# Substitutions in a minibinder against Priestia endonuclease III

The target, endonuclease III from Priestia (possibly a single domain of it): MSNVYKLTEKLLSYNEEASNRLKVVKAKEQSADFYEEVKPYAETFFSLLDEWEKAVRKWILETKPKYVHFTQVDAATENLHNVILQSFHKDTRAKQFSKMYISNKYFLESILAEKEKGA

The starting design, an 84-residue minibinder: SEVTPEELARVEELVAEMRKLRRKFKAIVRSPEPDPAAGQEVLDLLFQVMNALDSNDAYFRDQLKDFDPETRAKLKAELDAVDQ

Predicted structure:
């Protein structure tokens, strides 16, 4: 139970970091370097996301939260990949990125809200 | 759902393409000595597909349906504010 909440908090931090990174990348007008920045960060992120997905699916089966569904986990997995990878690219469209960042934040926060409900 | 079957089919095609490229990208990232040009090329292709998916209104509309009513309303309002 506590593992899913800790992993979700880490993903919220990654989502926020992605928003900040895009601002830096755009200000520099230079996409991030593959070897120095993208590869090591993506390796860590992919491992975290894999662990989170397994934990959240188990948590849904065990606790059956009313408003957290497998379809949302699928969507968030896709959206988190997109936000993280797009954050390294200077030509990422800020408006569309913001929509995805906001959607990720709302879903991840909805999981943390279940902790308060005792779900 | 407000999303049509045609819109969902297009989203599913983009997601399938994105997943294929992402698997290729993950393999490159996990290589001990990746070719940086190959990694950048796949990332650029992913960027194009992700942009097509992000611009698809059906992608965002479909995701809203699963939230509780209060959260859905707040999220929709924030997404609409981004569009202004």

The site is a broad, mostly helical surface. Binder helix 1 lies against target F34, F46 and L85, with the target's acidic D50 and E78 alongside. Helix 2 runs past target Q86, H89 and Q96, helix 3 meets target Q72 and N79, and helix 4 covers target K99, I102 and Y106.

All structures and effects described here are computed, not measured. Each mutant is built on and compared with the baseline, meaning the best design so far.

Mutant 1. S31A changes a binder loop serine that only grazes target K39. What is it likely to do to binding? Prediction: likely enhance it. Alanine makes the same faint contact, so the interface offers no explanation, though losing the hydroxyl may affect how the loop sits. S31A joins the baseline.

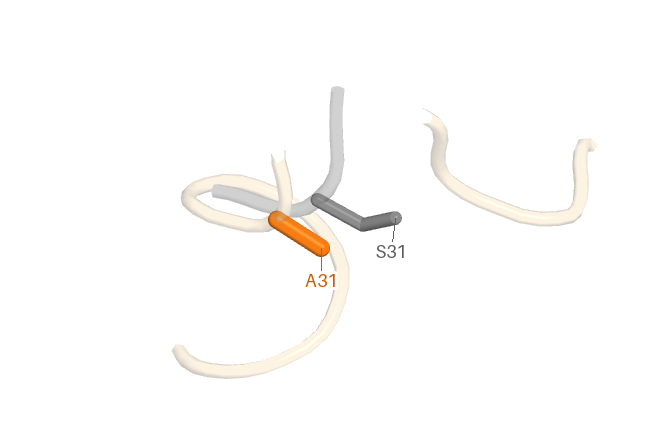
S31A, with the old side chain gray and the new one orange; target residues, blue in the close-ups, are too distant to appear here. Only one of the repeated predictions is pictured each time, with dashes for its possible hydrogen bonds; the description keeps to bonds found in a majority of the models.

Mutant 2. R22S replaces a helix 1 arginine that forms a salt bridge with target E78 and rests against target H81. How does it fare against the baseline? Prediction: it fares worse. Serine hydrogen-bonds to H81 but gives up the salt bridge, and binder K26 loses its hold on H81. A short, neutral side chain probably cannot replace a long, positive one beside this acidic patch. R22 stays.

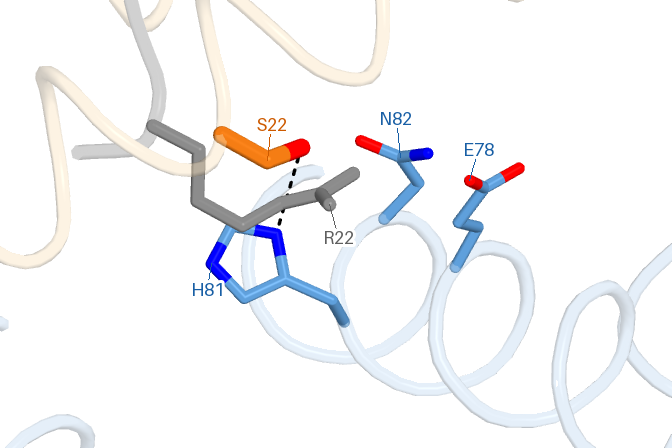
R22S beside target E78, H81 and N82.

Mutant 3. R30L removes a helix 1 arginine paired with target D50, while N51V replaces a helix 2 asparagine just within reach of target R93. How does the pair stack up against the baseline? Prediction: behind it. L30 only brushes target E43, and V51 settles against R93. The lost salt bridge is a plausible cost, as is putting greasy side chains among charged neighbors, but neither substitution is tested alone. Both are dropped.

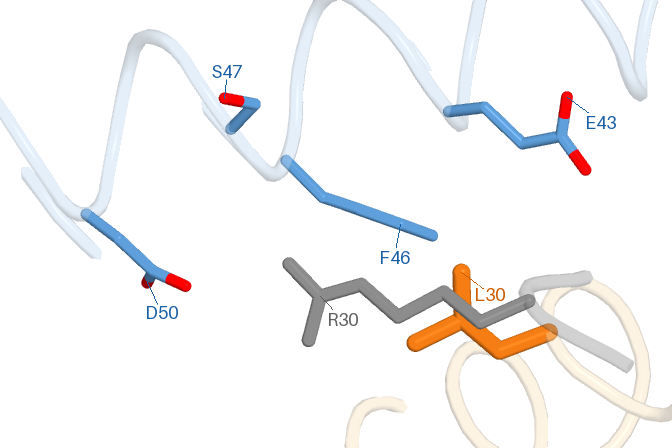
R30L with target E43, F46, S47 and D50.

Mutant 4. N51D and D54E both fall in helix 2, where N51 skims target R93 and D54 hydrogen-bonds to target Q86 while touching Q96. What's the binding verdict? Prediction: favorable, with stronger binding expected. D51 forms a salt bridge and a backbone hydrogen bond with R93. The longer E54 keeps its partners and also reaches target N82 and M100. Matching the arginine with a negative charge probably helps, and the extra reach may too, though their shares cannot be separated here. Both enter the baseline.

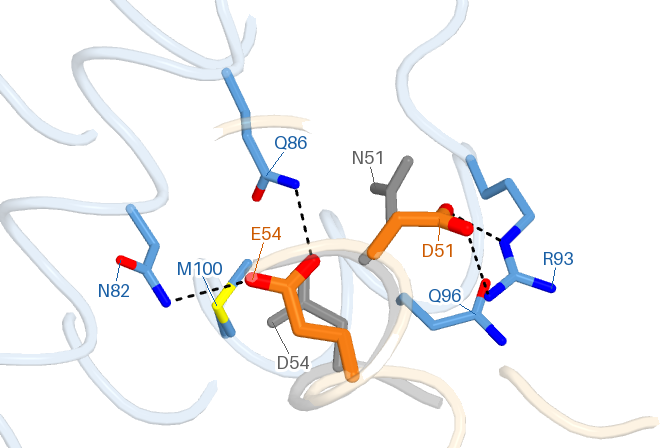
N51D and D54E among target N82, Q86, R93, Q96 and M100.

Mutant 5. D68S alters a binder loop aspartate that leans on target Y67. How should it rank against the baseline? Prediction: level with it. Serine touches the same tyrosine, suggesting that this contact has no need of a negative charge. The baseline keeps D68.

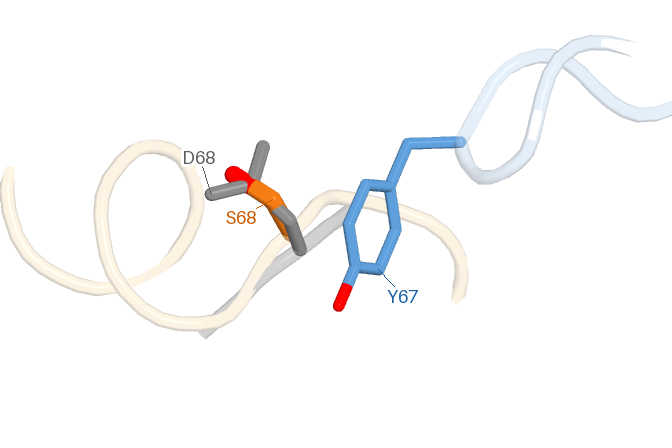
D68S next to target Y67.

Mutant 6. L43E puts an acid in place of a helix 2 leucine in marginal contact with target F34 and V38. What is the likely effect on binding? Prediction: an improvement. E43 lies against target H89. Helix 1 contacts also shift: binder L21 gains target H81 and L85, and R22 gains target T77, while binder R19 loses its salt bridge to target E78 and K26 parts from H81. Glutamate may suit the polar histidine better than leucine suited a hydrophobic patch it hardly reached, though the benefit could be indirect. L43E is carried forward.

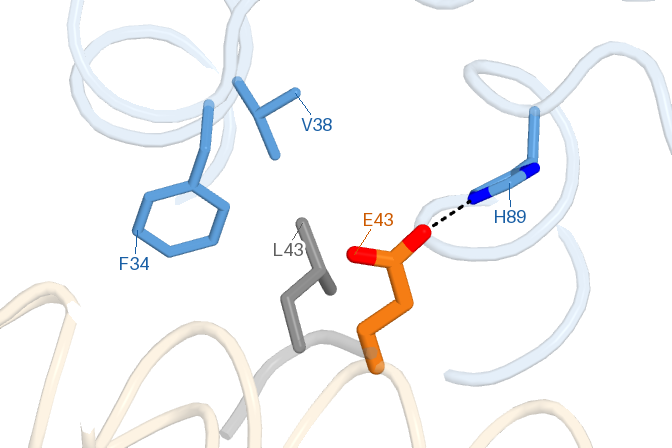
L43E with target F34, V38 and H89.

Mutant 7. M18H swaps out a helix 1 methionine that sits against target E78. How does this mutant fare? Prediction: worse than the baseline. Histidine keeps that contact and adds a hydrogen bond to target N82. However, binder R22 loses its packing against target E78 and pairs with target D50 and E53, while binder R30 loses its bridge to D50. This reshuffling of charges may cost more than the new bond earns. M18 stays.

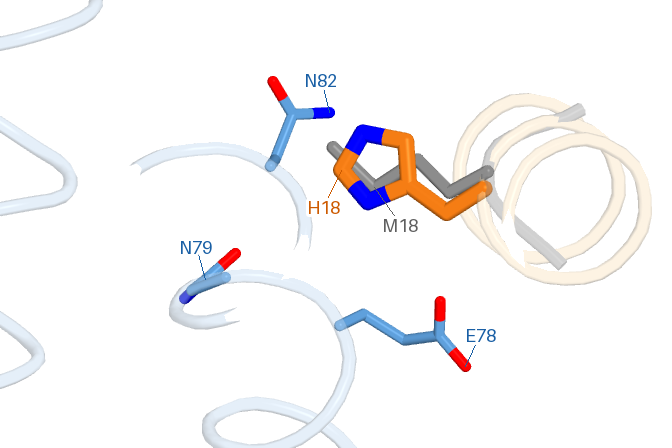
M18H near target E78, N79 and N82.

Mutant 8. R22Y and V29Y put two tyrosines in helix 1. R22 currently bridges to target E78 and touches T77 and H81, while V29 nestles among target A42, E43 and F46, with a backbone hydrogen bond to K39. How does the pair compare with the baseline? Prediction: it falls behind. Y22 meets F46 and H81 but cannot form the salt bridge, and Y29 contacts only K39 and E43. The result echoes R22S, although a poor fit for the bulky ring at 29 could also contribute. Neither is kept.

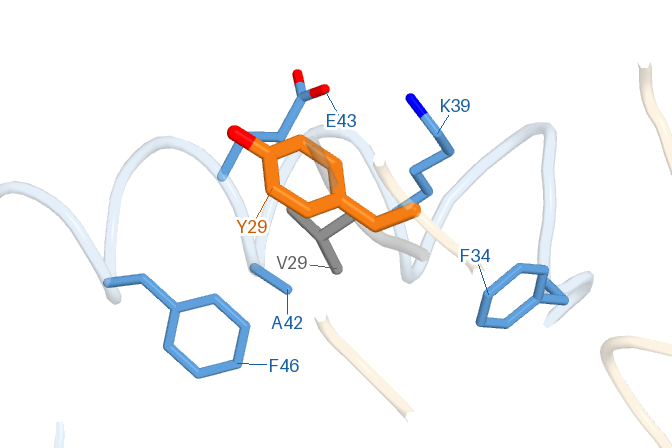
V29Y with target F34, K39, A42, E43 and F46.

Mutant 9. V29E changes that same valine beside target A42, E43 and F46, and L79Q replaces a helix 4 leucine lying on target K99 and I102. Where should this mutant rank? Prediction: level with the baseline. E29 sits close to the target's like-charged E43, and Q79 makes only glancing contact with target K99 and S103. Both look unhelpful, but new contacts may compensate: binder F25 and I28 reach target K39, and binder V42 reaches target F34. The baseline stands.

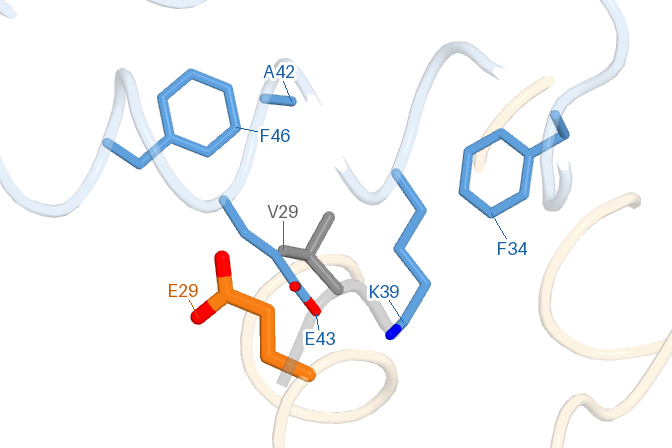
V29E with target F34, K39, A42, E43 and F46.

Mutant 10. K26R exchanges one positive residue for another in helix 1, where lysine lies across target F46 and pairs with target D50. What is it likely to do to binding? Prediction: likely nothing. Arginine preserves both interactions and adds a hydrogen bond to target H81, but binder L21 and F25 lose contact with that histidine. The trade appears even, and K26 remains.

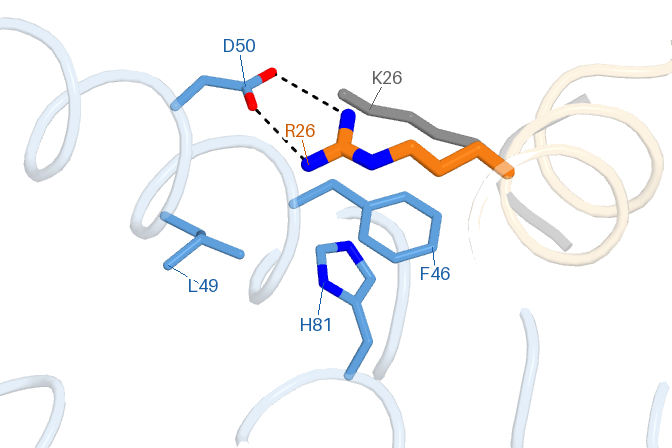
K26R beside target F46, L49, D50 and H81.

Mutant 11. A31Q lengthens the binder loop alanine at the fringe of target K39. How does it fare against the baseline? Prediction: about equally. Q31 makes a backbone hydrogen bond to K39 with no evident benefit. Since glutamine does as well as alanine, small size is unlikely to explain alanine's advantage over serine. A31 is retained.

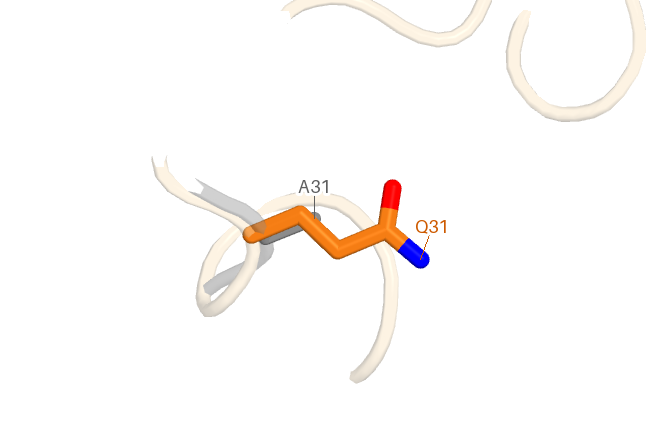
A31Q, with no target residue near enough to be shown.

Mutant 12. D35S replaces a binder loop aspartate joined to target Y35 by a backbone hydrogen bond. How does it stack up? Prediction: roughly level with the baseline. Serine keeps the bond, which presumably depends little on the side chain at this position. D35 stays.

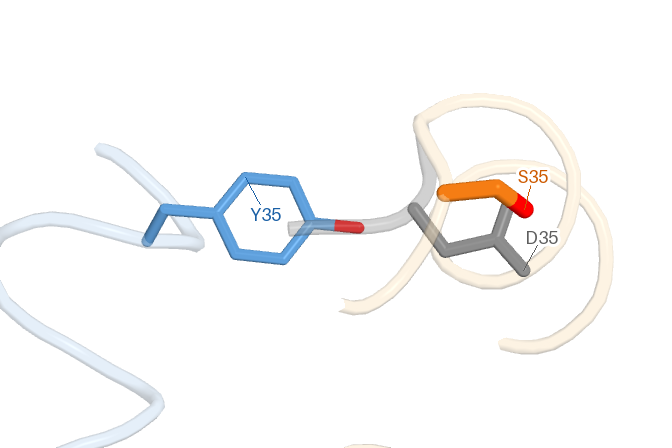
D35S next to target Y35.

Mutant 13. V42L enlarges a helix 2 valine with no lasting target contact. D66L replaces a helix 3 aspartate that touches target H69 and Q72 and hydrogen-bonds to target T71. What's the verdict on binding? Prediction: indifferent, with no real change. L42 reaches target F34 and L85, while L66 keeps the packing but loses the hydrogen bond. A hydrophobic gain may offset a polar loss, or both may matter little. Neither is adopted.

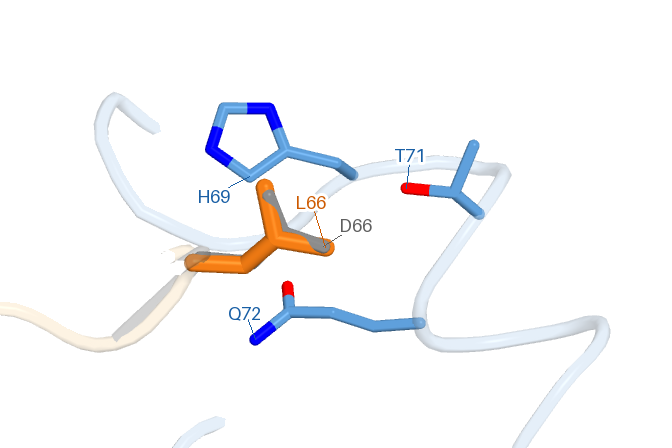
D66L with target H69, T71 and Q72.

Mutant 14. L75V and L79Q change two helix 4 leucines, the first resting on target I102 and Y106 and the second on target K99 and I102. How should the pair be ranked? Prediction: alongside the baseline. The shorter V75 retains only Y106. Q79 keeps the leucine's contacts this time and hydrogen-bonds to target S103 and the backbone of K99. Glutamine seems able to pack with its stem while its amide finds polar partners. Both leucines remain.

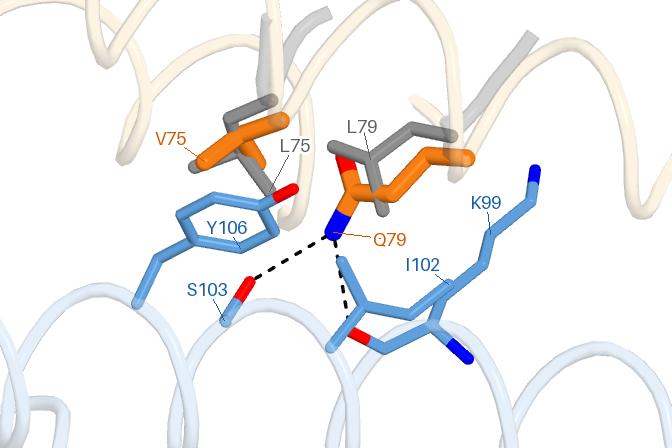
L75V and L79Q against target K99, I102, S103 and Y106.

Mutant 15. E54K reverses the charge of a helix 2 glutamate that, in the current baseline, bridges to target R93 and touches Q96. What is likely to happen to binding? Prediction: little or nothing. Lysine lies against R93 even though both are positive. The salt bridge from position 54 therefore looks dispensable, perhaps because binder D51 also pairs with that arginine. E54 stays.

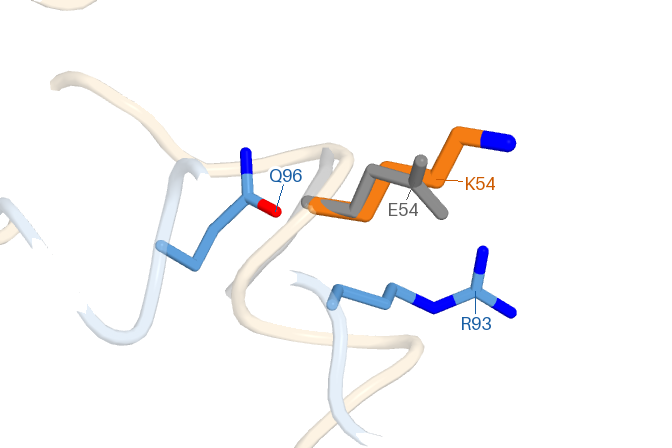
E54K near target R93 and Q96.

Mutant 16. D68M gives a long, nonpolar side chain to the binder loop position that rests on target Y67. How does it fare beside the baseline? Prediction: about the same. Methionine contacts Y67 just as aspartate and serine do, so this position appears to care little about size or polarity. D68 is kept.

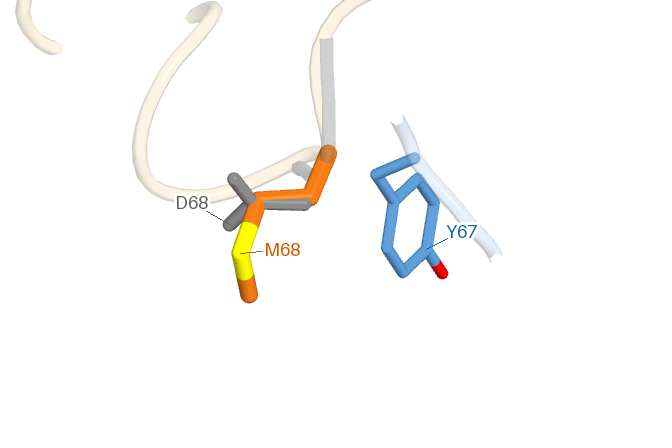
D68M next to target Y67.

Mutant 17. L46I and E54D are conservative helix 2 substitutions. L46 sits against target L85, Q86 and H89, while E54 pairs with target R93 and touches Q96. How does this mutant measure up to the baseline? Prediction: roughly level. I46 only skims L85 and Q86, while D54 keeps the salt bridge and hydrogen-bonds to Q96. New contacts from binder V29 and A38 to target F34 may make up for the looser packing. Getting by with aspartate at 54 hints that N51D mattered more in mutant 4, without proving it. Neither substitution is carried forward.

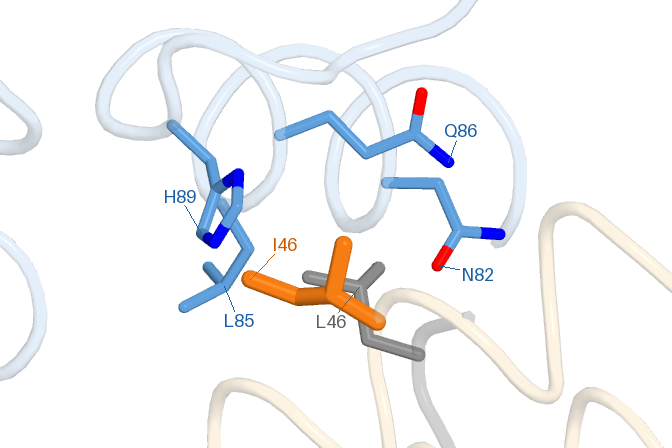
L46I with target N82, L85, Q86 and H89.

## The best design and what the target wants

The best design is mutant 6, which carries S31A, L43E, N51D and D54E. It is predicted to bind far better than the start, and its interface is modelled with confidence.

Its sequence: SEVTPEELARVEELVAEMRKLRRKFKAIVRAPEPDPAAGQEVEDLLFQVMDALESNDAYFRDQLKDFDPETRAKLKAELDAVDQ

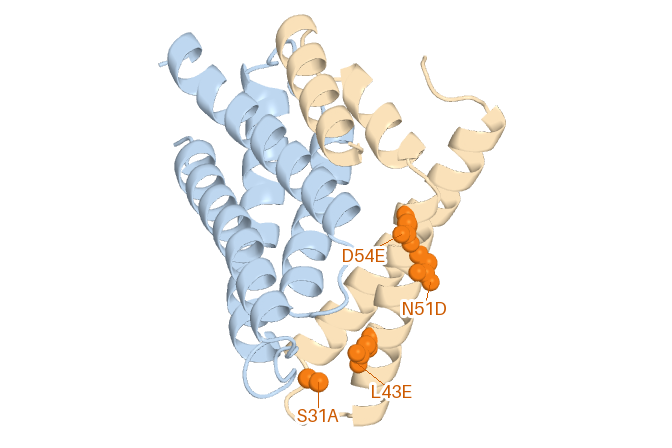
The final complex, with the target pale blue, the binder pale orange and the side chains that differ from the start as orange spheres.

On binder helix 1, the predictions favor a hydrophobic center bordered by positive charge. L21, F25, I28 and V29 together cover target F34, F46, H81 and L85, while R22 pairs with target E78, and K26 and R30 with target D50. The case for arginine at 22 is the clearest, since both mutants that replace it rank lower. Methionine is preferred to histidine at 18, and either lysine or arginine serves at 26.

On helix 2, they favor acids facing the target's H89 and R93 loop: glutamate at 43 and, less certainly, aspartate at 51. Farther along, binder F60, F67, L75 and L79 supply aromatic and aliphatic packing against the target helix from K99 to F107. The two phenylalanines are untested, and the leucines tolerate some change.

The predictions leave freedom at binder positions 35, 54 and 68, and prefer alanine or glutamine to serine at 31. They argue against trading helix 1's arginines for neutral residues or disturbing their pairing with the target's acids. An added hydrogen bond is no guarantee of better predicted binding, so judge each substitution by what happens to its neighbors as well.